The target is a DUF5675 domain-containing protein from a viral metagenome.

Target sequence: MNLVILNRYETSKFGTFSRLYTLSPNIFECFALELPWKGNQQNISCIPKDEYEVMFSYSPHFGRVYRVLNVPNRSNILIHSGNYGGDKSQGLISDTYGCILLGRKIGYLHNQKAILLSKFAISDFVKSLNEESFKLIINEVY

Starting nanobody, numbered sequentially rather than by an antibody scheme: QVQLVESGGGLVQAGGSLRLSCAASGSLSNIIAEGWYRQAPGKQRELVAAIINGDRLNYADSVKGRFTLSRDNAKNTVYLQMNSLKPEDTAVYYCNVLLRTSYWGQGTQVTVSS

In silico complex, binder last:
């Protein structure tokens, strides 16, 4: 089974920013963005740090995606494209209700810290894993 | 700058054991992952075993229970103990350390005869 590591290195009202590493079949690297941690609360929190099985799937809205399986008290957690993971309760923009967004670089859009080139990062990520299932390890390295 | 030197490969009969060593030199702070990959002729390189963030062990399903990965911090050396070897384990084994980028050893051949 392929192995992917997500290392959360920064969290704020703008979201939880990570470096993502695919260790198998080949080395691949990009950035990821999730919501701030809010106690795993549905629709407002990133998911708990843990180990998850992830499978390739299809979303009517996003097309080819990965689905994170067996997240406690959560459903429909995907890895997909998007730019923002901000805290909506503080008036910030978000493209996610708990899903993991990928991007090639970090930057700013509309004066909000964001993840960029997300569509390309998802395409590269899916190709790097050959649409195969993988184990995802989420760490915090603040 | 990191340099990796592998040793311990060789020829062994099925059911035998080998211990691979990967000695690292240079500055090794903030290691994301370190361990071993292997590549058999005509196949893609695959992860065999890794120590992730310095404390989490991960093994390929094909080697679980037979291979043990360990680290000697004083020597900056990673070991792969390979027991109950099978002909399917025949490959070049590469040490890898992931910091900001990957560093690779030159590889050491393991050949398991039936």
């Amino acid at each position: 089974m392929n192995l992917v590591i997500l290392n959360r290195y920064e969290t704020s009202k703008f979201g939880t920013f990570s470096r993502l590493y695919t260790l198998s079949p080949n080395i691949f690297e990009c950035f990821a963005l999730e919501l701030p941690w809010k106690g795993n609360q549905q629709n407002i929190s990133c998911i708990p740090k843990d180990e998850y099985e992830v499978m390739f799937s299809y979303s009517p809205h996003f097309g080819r995606v990965y689905r994170v399986l067996n997240v406690p008290n959560r459903s429909n957690i995907l890895i997909h494209s998007g730019n923002y993971g901000g805290d909506k309760s503080q008036g910030l923009i978000s493209d996610t209700y708990g899903c993991i967004l990928l991007g090639r670089k970090i930057g700013y859009l509309h004066n909000q810290k964001a993840i960029l080139l997300s569509k390309f990062a998802i395409s590269d990520f899916v190709k790097s894993l050959n649409e195969e299932s993988f184990k995802l390890i989420i760490n915090e390295v603040y | 700058q990191v340099q990796l030197v592998e040793s311990g490969g060789g020829l062994v009969q099925a059911g035998g054991s080998l211990r691979l060593s990967c000695a690292a030199s240079g500055s090794l702070s903030n290691i994301i992952a370190e361990g071993w990959y292997r590549q058999a002729p005509g196949k893609q390189r695959e992860l065999v075993a890794a120590i992730i963030n310095g404390d989490r062990l991960n093994y390929a399903d094909s080697v679980k229970g037979r291979f043990t990965l360990s680290r000697d911090n004083a020597k900056n050396t990673v070991y792969l103990q390979m027991n109950s070897l099978k002909p399917e384990d025949t490959a070049v084994y590469y040490c890898n350390v992931l910091l900001r980028t990957s560093y690779w050893g030159q590889g050491t051949q393991v050949t398991v005869s039936s």

All structures and binding effects described here are computed, and however reasonable they look, none has been measured.

## Candidate 1: R56K and L98Y

In the starting nanobody, R56 in CDR2 forms a salt bridge with the target's E51 and rests against its I137, while L98 in CDR3 lies on the target's Y21. Together, R56K and L98Y are predicted to strengthen binding, and this candidate becomes the incumbent.

K56 preserves the arginine's contacts. Y98 packs against the target's Y21 and I27 and hydrogen-bonds to its E29, although the nanobody's Y37 stops packing on target L23. Tyrosine's broad ring and hydroxyl offer a plausible explanation, but neither swap is tested alone.

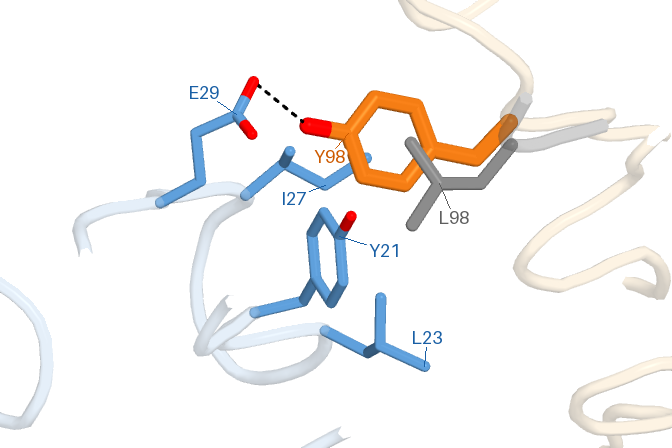
L98Y beside the target's Y21, L23, I27 and E29, with the old side chain gray, the new one orange and target residues blue. Here and below, any dashes link polar atoms that lie close in one sampled model; the description keeps to bonds found in a majority of the models.

## Candidate 2: A33V and Y98Q

A33V enlarges a CDR1 residue that sits against the target's L23, and Y98Q replaces the ring contacting target Y21, I27 and E29. Predicted affinity falls, so both swaps are dropped.

V33 still meets L23, but Q98 only grazes the target's Y21, L23 and I27 and makes no bond to E29. The nanobody's W104 gains contact with I27. Losing the ring may be the cost, though the valine could also contribute.

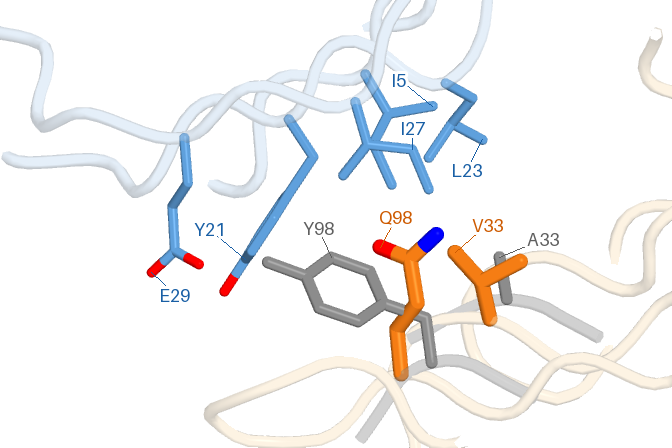
Y98Q and A33V with the target's I5, Y21, L23, I27 and E29.

## Candidate 3: N58V

N58 in CDR2 touches the target's L3 and hydrogen-bonds to its K135. Swapping it for valine is predicted to stabilize the complex, and N58V joins the incumbent.

The hydrogen bond disappears, and both V58 and the nanobody's framework L47 now pack against target M1. A compact nonpolar side chain probably suits this hydrophobic patch better than an amide, whose surface hydrogen bond must compete with water.

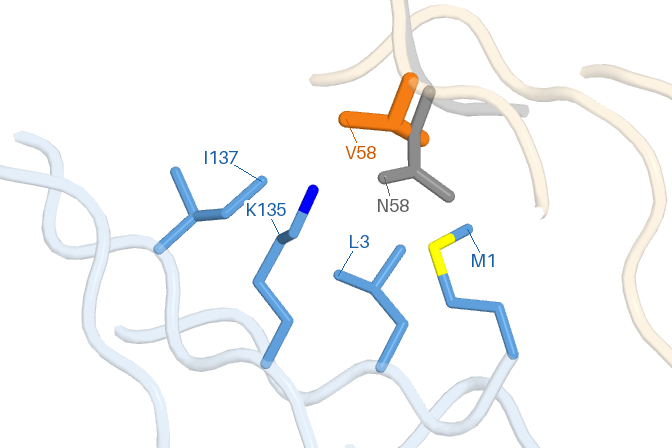
N58V near the target's M1, L3, K135 and I137.

## Candidate 4: I32L and Y59L

I32 in CDR1 leans on the target's Y21, whereas Y59 in CDR2 only brushes its M1. With leucine at both positions, the nanobody is predicted to bind far worse, and the incumbent stands.

Each leucine keeps its predecessor's contact. The nanobody's V58 gains target L3, and its L47 loses target M1. These modest changes do not explain so large an effect, and either swap could be responsible.

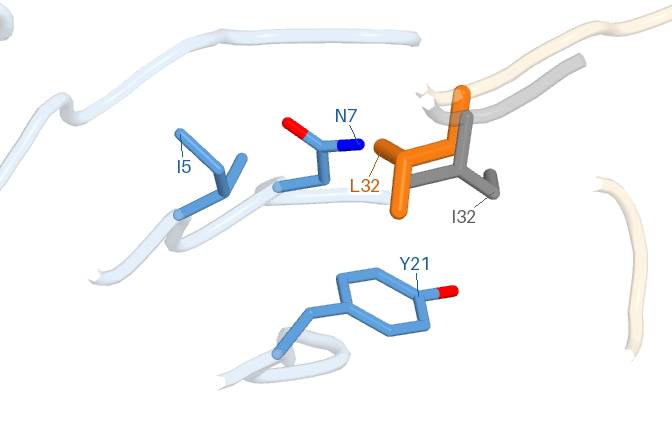
I32L with the target's I5, N7 and Y21.

## Candidate 5: Y59F

Y59F removes the hydroxyl from the nanobody tyrosine that skims the target's M1. Predicted affinity is essentially unchanged, and the incumbent retains Y59.

F59 touches M1 just as lightly, suggesting that the hydroxyl contributes little at this edge of the interface.

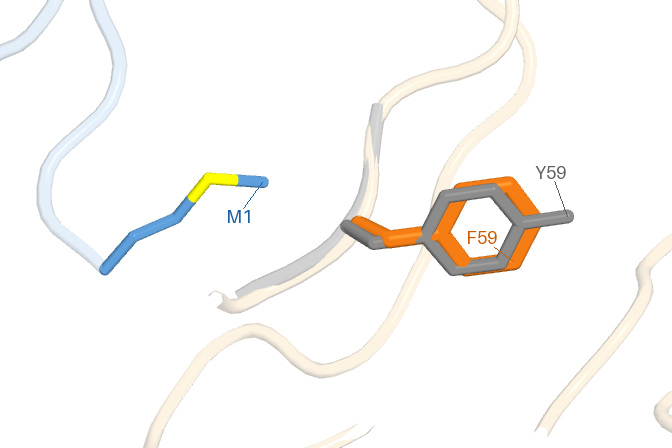
Y59F beside the target's M1.

## Candidate 6: Y98E

The incumbent's Y98 packs against the target's Y21 and L23 and hydrogen-bonds to its E29. A glutamate in its place is expected to reduce affinity and is not kept.

E98 trades those contacts for target I27, which the nanobody's W104 also reaches, while its L47 loses target M1. Glutamate probably covers this largely nonpolar surface poorly, and it brings a negative charge toward the acidic E29.

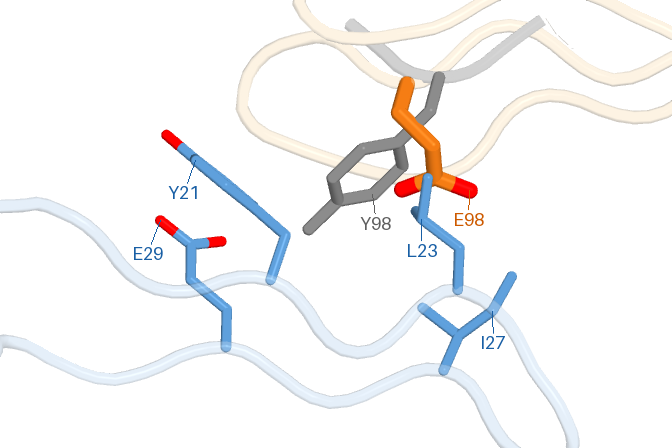
Y98E among the target's Y21, L23, I27 and E29.

## Candidate 7: N53H

N53 in CDR2 hydrogen-bonds to N7, on a strand of the target. The swap to histidine is predicted to destabilize the complex greatly, so asparagine stays.

H53 still bonds to N7, and the only loss is the contact between the nanobody's L47 and target M1. The bulkier ring may fit less comfortably, but the contacts alone do not account for the size of the penalty.

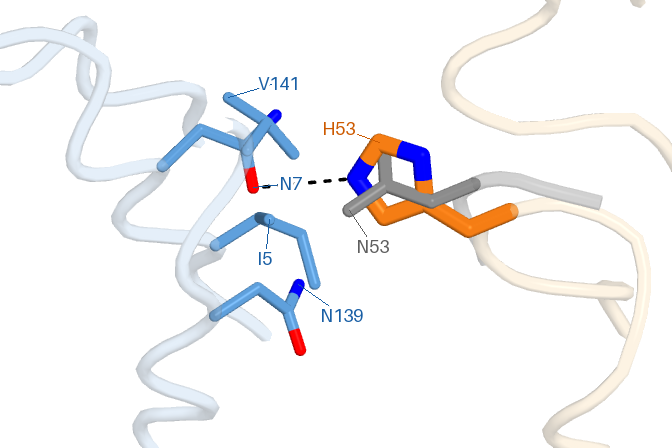
N53H with the target's I5, N7, N139 and V141.

## Candidate 8: V58I and Y59F

These swaps alter neighboring CDR2 residues, V58, which packs against the target's M1, and Y59, which has only a glancing contact with it. The pair is predicted to weaken binding, and neither is carried forward.

I58 reaches the target's L3 as well as M1, F59 remains marginal, and the nanobody's L47 loses M1. Because Y59F alone makes little difference, the larger isoleucine is the likelier cause.

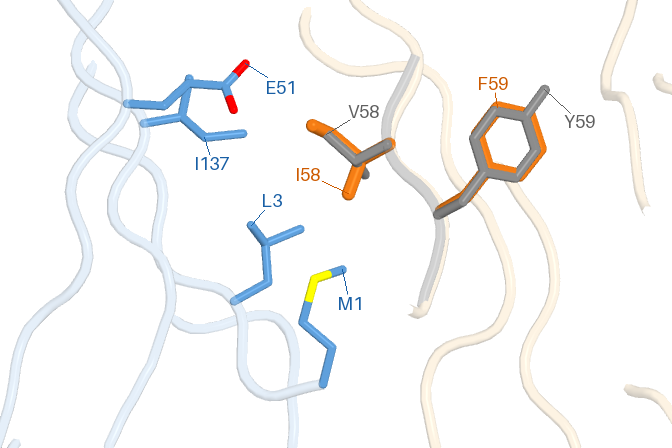
V58I and Y59F near the target's M1, L3, E51 and I137.

## Candidate 9: S29F and K56T

S29 in CDR1 has no persistent contact with the target, whereas K56 forms a salt bridge with target E51 and packs against E51 and I137. With S29F and K56T, predicted affinity falls steeply, leaving the incumbent in place.

The nanobody shifts on the target. F29 finds no steady partner, and T56 only grazes target N7 and N139. The nanobody's L47 and V58 leave target M1 and its N53 releases N7, while L47 gains target L23 and I52 gains Y21 and L23. The lost salt bridge may have anchored the earlier arrangement, although an effect of S29F cannot be excluded.

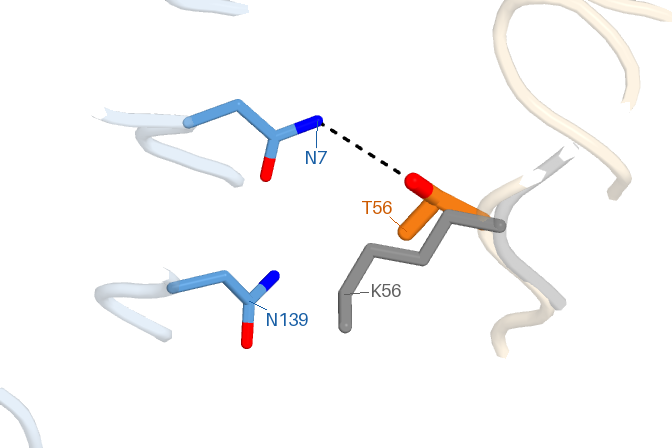
K56T with the target's N7 and N139, the old binder superimposed on the new pose.

## Candidate 10: K56H

Here the nanobody's K56, paired with the target's E51 and resting on its I137, becomes histidine. This single swap is predicted to weaken binding severely and is discarded.

H56 still packs against both residues, but a hydrogen bond to E51 replaces the salt bridge. The nanobody's V58 moves from target M1 to I137, and its Y37 loses a hydrogen bond to the backbone of target L23. Histidine is shorter than lysine and mostly uncharged at neutral pH, which suggests that E51 needs a long, positively charged partner.

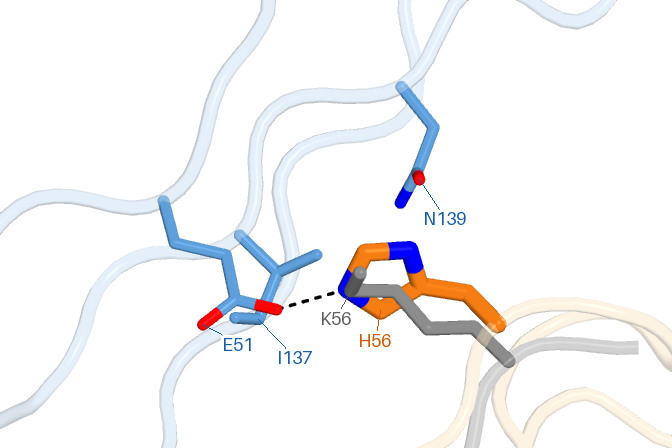
K56H beside the target's E51, I137 and N139.

## Candidate 11: V58I

V58I, now made alone, adds one carbon to the nanobody side chain lying against the target's M1. The candidate is predicted to bind worse, and valine is retained.

I58 keeps M1 and also touches target I137, so the added contact brings no predicted benefit. With candidate 8, this suggests that the site favors a small hydrophobic residue, although no specific clash is evident.

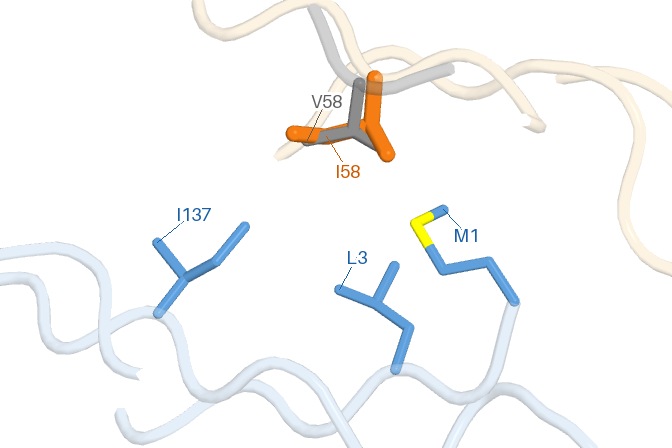
V58I with the target's M1, L3 and I137.

## Candidate 12: Y98V

Y98V puts a short, branched side chain where the nanobody's tyrosine spans the target's Y21 and L23 and bonds to its E29. The swap is expected to reduce affinity sharply and is not adopted.

V98 retains only Y21, and the binding pose moves. The nanobody's Y37 and W104 meet target I27, its N53 bonds to target N139, and its L47 leaves target M1 and L3. Even separating the like charges of nanobody K64 and target K135 does not compensate. Hydrophobicity at position 98 seems insufficient without the ring's reach.

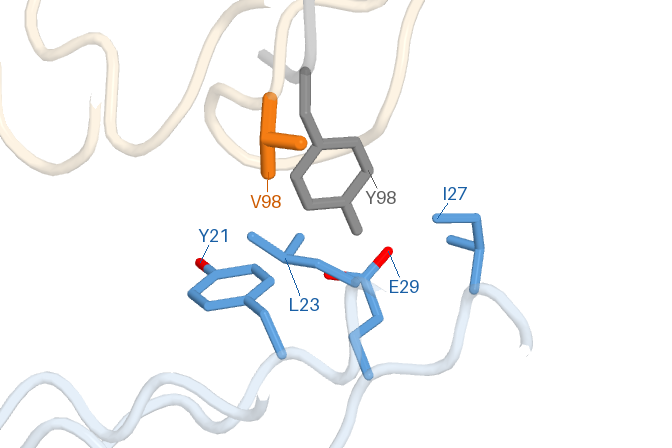
Y98V near the target's Y21, L23, I27 and E29.

## Candidate 13: N53K and Y98H

N53K replaces the nanobody's hydrogen-bonding partner for target N7, and Y98H puts a smaller ring where tyrosine contacts target Y21, L23 and E29. A large fall in predicted affinity follows, and the incumbent is unchanged.

K53 abandons N7 to pack against the target's N139 and V141 and bond to the backbone of its E140. H98 keeps Y21 and L23 but not E29, and the nanobody's L47 loses target M1. Both positions give up a hydrogen bond they had, so the penalty cannot be assigned to either one.

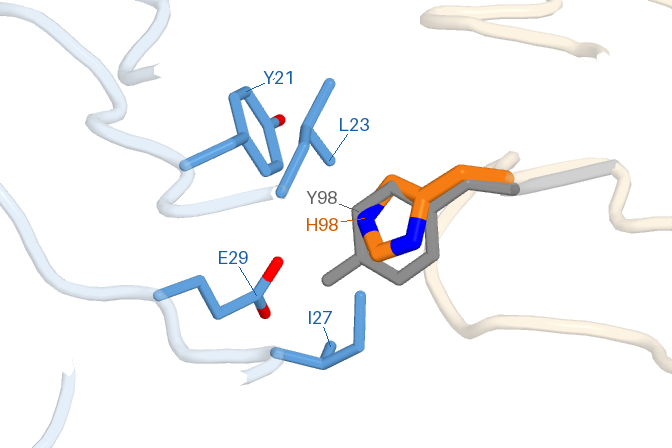
Y98H with the target's Y21, L23, I27 and E29.

## Candidate 14: I52D

I52 in CDR2 packs against I5, a hydrophobic strand residue of the target. Aspartate here is predicted to destabilize the complex severely, so the swap is set aside.

No reliable binding arrangement emerges, and new contacts cannot be described. A likely reason is that the swap removes nonpolar packing and places a charge where it would have to shed water without a compensating partner.

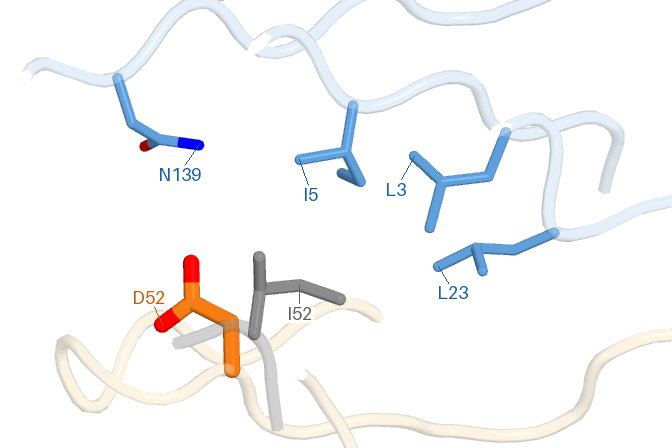
I52D superimposed on the earlier design's pose, with the target's L3, I5, L23 and N139.

## Candidate 15: S102D

S102 in CDR3 makes only fleeting contact with I27, in a loop of the target. Predicted affinity rises with S102D, which enters the incumbent.

D102 packs against I27. The nanobody's Y37 transfers its hydrogen bond from the backbone of target L23 to that of S24, where it also packs, and its V58 gains target L3. Meanwhile, nanobody L47 loses target M1, and Y98 loses its bond to target E29. A closer fit to the target loop may outweigh these losses, and the E29 bond appears dispensable.

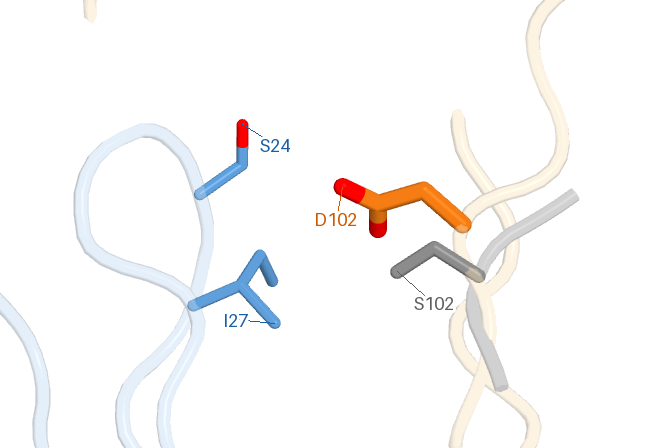
S102D beside the target's S24 and I27.

## Candidate 16: D55K and L99Q

Neither D55 in CDR2 nor L99 in CDR3 has a lasting contact with the target. D55K and L99Q together are expected to enhance affinity, and both are carried forward.

K55 and Q99 also make no steady contact, so direct interactions do not explain the gain. Altered overall charge or loop conformation could contribute, but the swaps' separate effects are unknown.

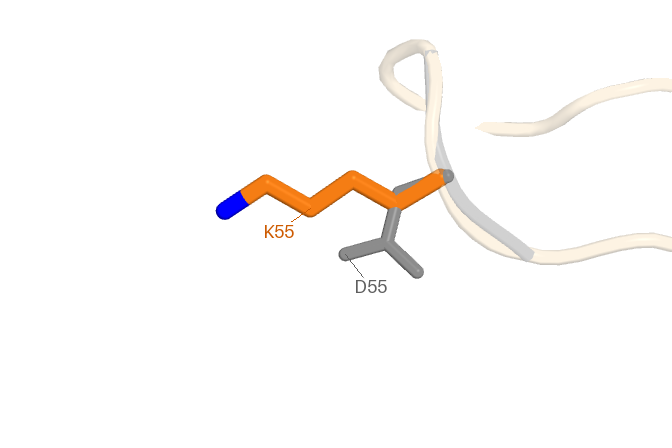
D55K, with no target residue near enough to be drawn.

## Candidate 17: I52V and Y98D

I52V shortens the nanobody side chain on the target's I5, while Y98D replaces the ring that now covers target Y21, L23 and I27. The combination is predicted to bind much worse and is dropped.

The nanobody has no dependable modelled position on the target. Aspartate at 98 is a plausible cause, given the result with glutamate, but valine at 52 is never tested alone.

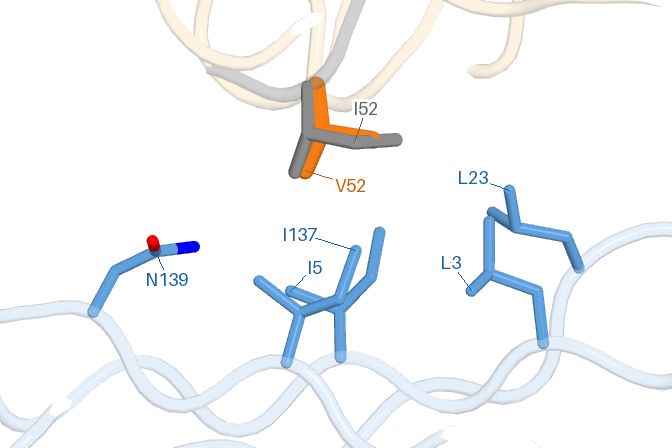
I52V with the target's L3, I5, L23, I137 and N139.

## Candidate 18: Y98S

Y98S keeps a hydroxyl but removes the nanobody ring that lies across the target's Y21, L23 and I27. It is predicted to weaken binding greatly, and tyrosine remains.

S98 scarcely reaches L23. The nanobody's nearby R100 also loses its packing on target Y21 and its salt bridge with target E29. The ring therefore seems both to cover this surface and to support neighboring CDR3 contacts.

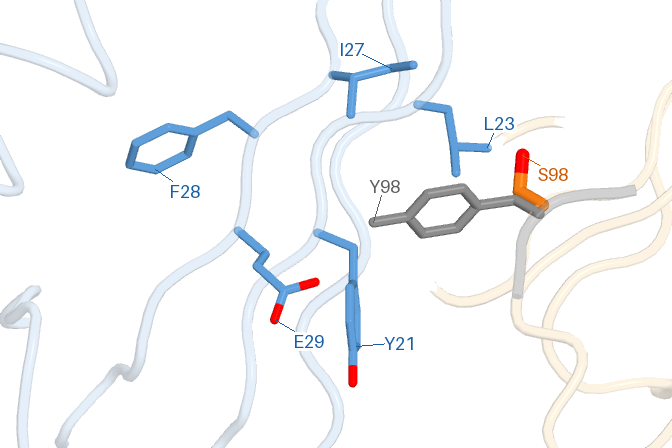
Y98S among the target's Y21, L23, I27, F28 and E29.

## What the predictions favor

The best design is candidate 16, carrying D55K, R56K, N58V, L98Y, L99Q and S102D. It is predicted to bind far better than the starting nanobody, with a confidently modelled interface.

Final sequence: QVQLVESGGGLVQAGGSLRLSCAASGSLSNIIAEGWYRQAPGKQRELVAAIINGKKLVYADSVKGRFTLSRDNAKNTVYLQMNSLKPEDTAVYYCNVYQRTDYWGQGTQVTVSS

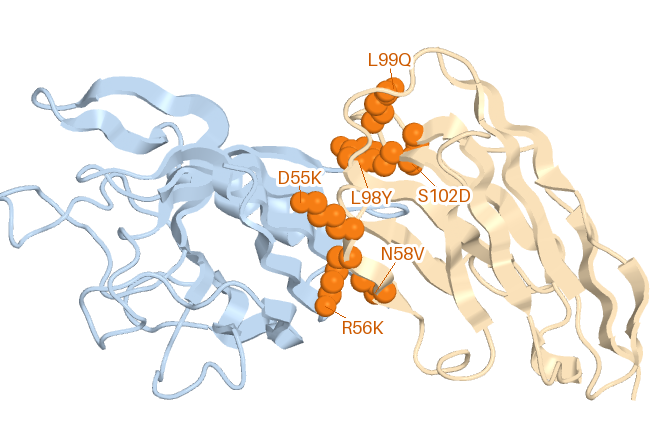
The final complex, with the target pale blue, the binder pale orange and side chains that differ from the start as orange spheres.

The predictions favor a binder that covers the target's exposed hydrophobic residues with side chains of suitable size. Tyrosine at nanobody position 98 spans target Y21, L23 and I27, flanked by nanobody I32 on Y21 and A33 on L23. On the target's strands, I5 is met by the nanobody's I52, and L3 and I137 by its compact V58. Framework L47 covers target M1 and L3.

Polar partners complete the modelled interface. Target E51 favors a long, positive side chain at nanobody position 56, and target N7 a small amide at 53. Nanobody R100 pairs with target E29, while D102 and Y37 hydrogen-bond to target S24, against which framework W104 also packs. Like charges persist between nanobody K64 and target K135, and between nanobody R100 and target R19, but neither nanobody residue is swapped.

The predictions argue against small or acidic residues at nanobody position 98, aspartate at 52, bulkier residues at 53, loss of the positive charge at 56, and enlarging V58 to isoleucine. Even swaps that preserve or add contacts can lower predicted affinity, so this target appears to favor matched size and charge over contact alone.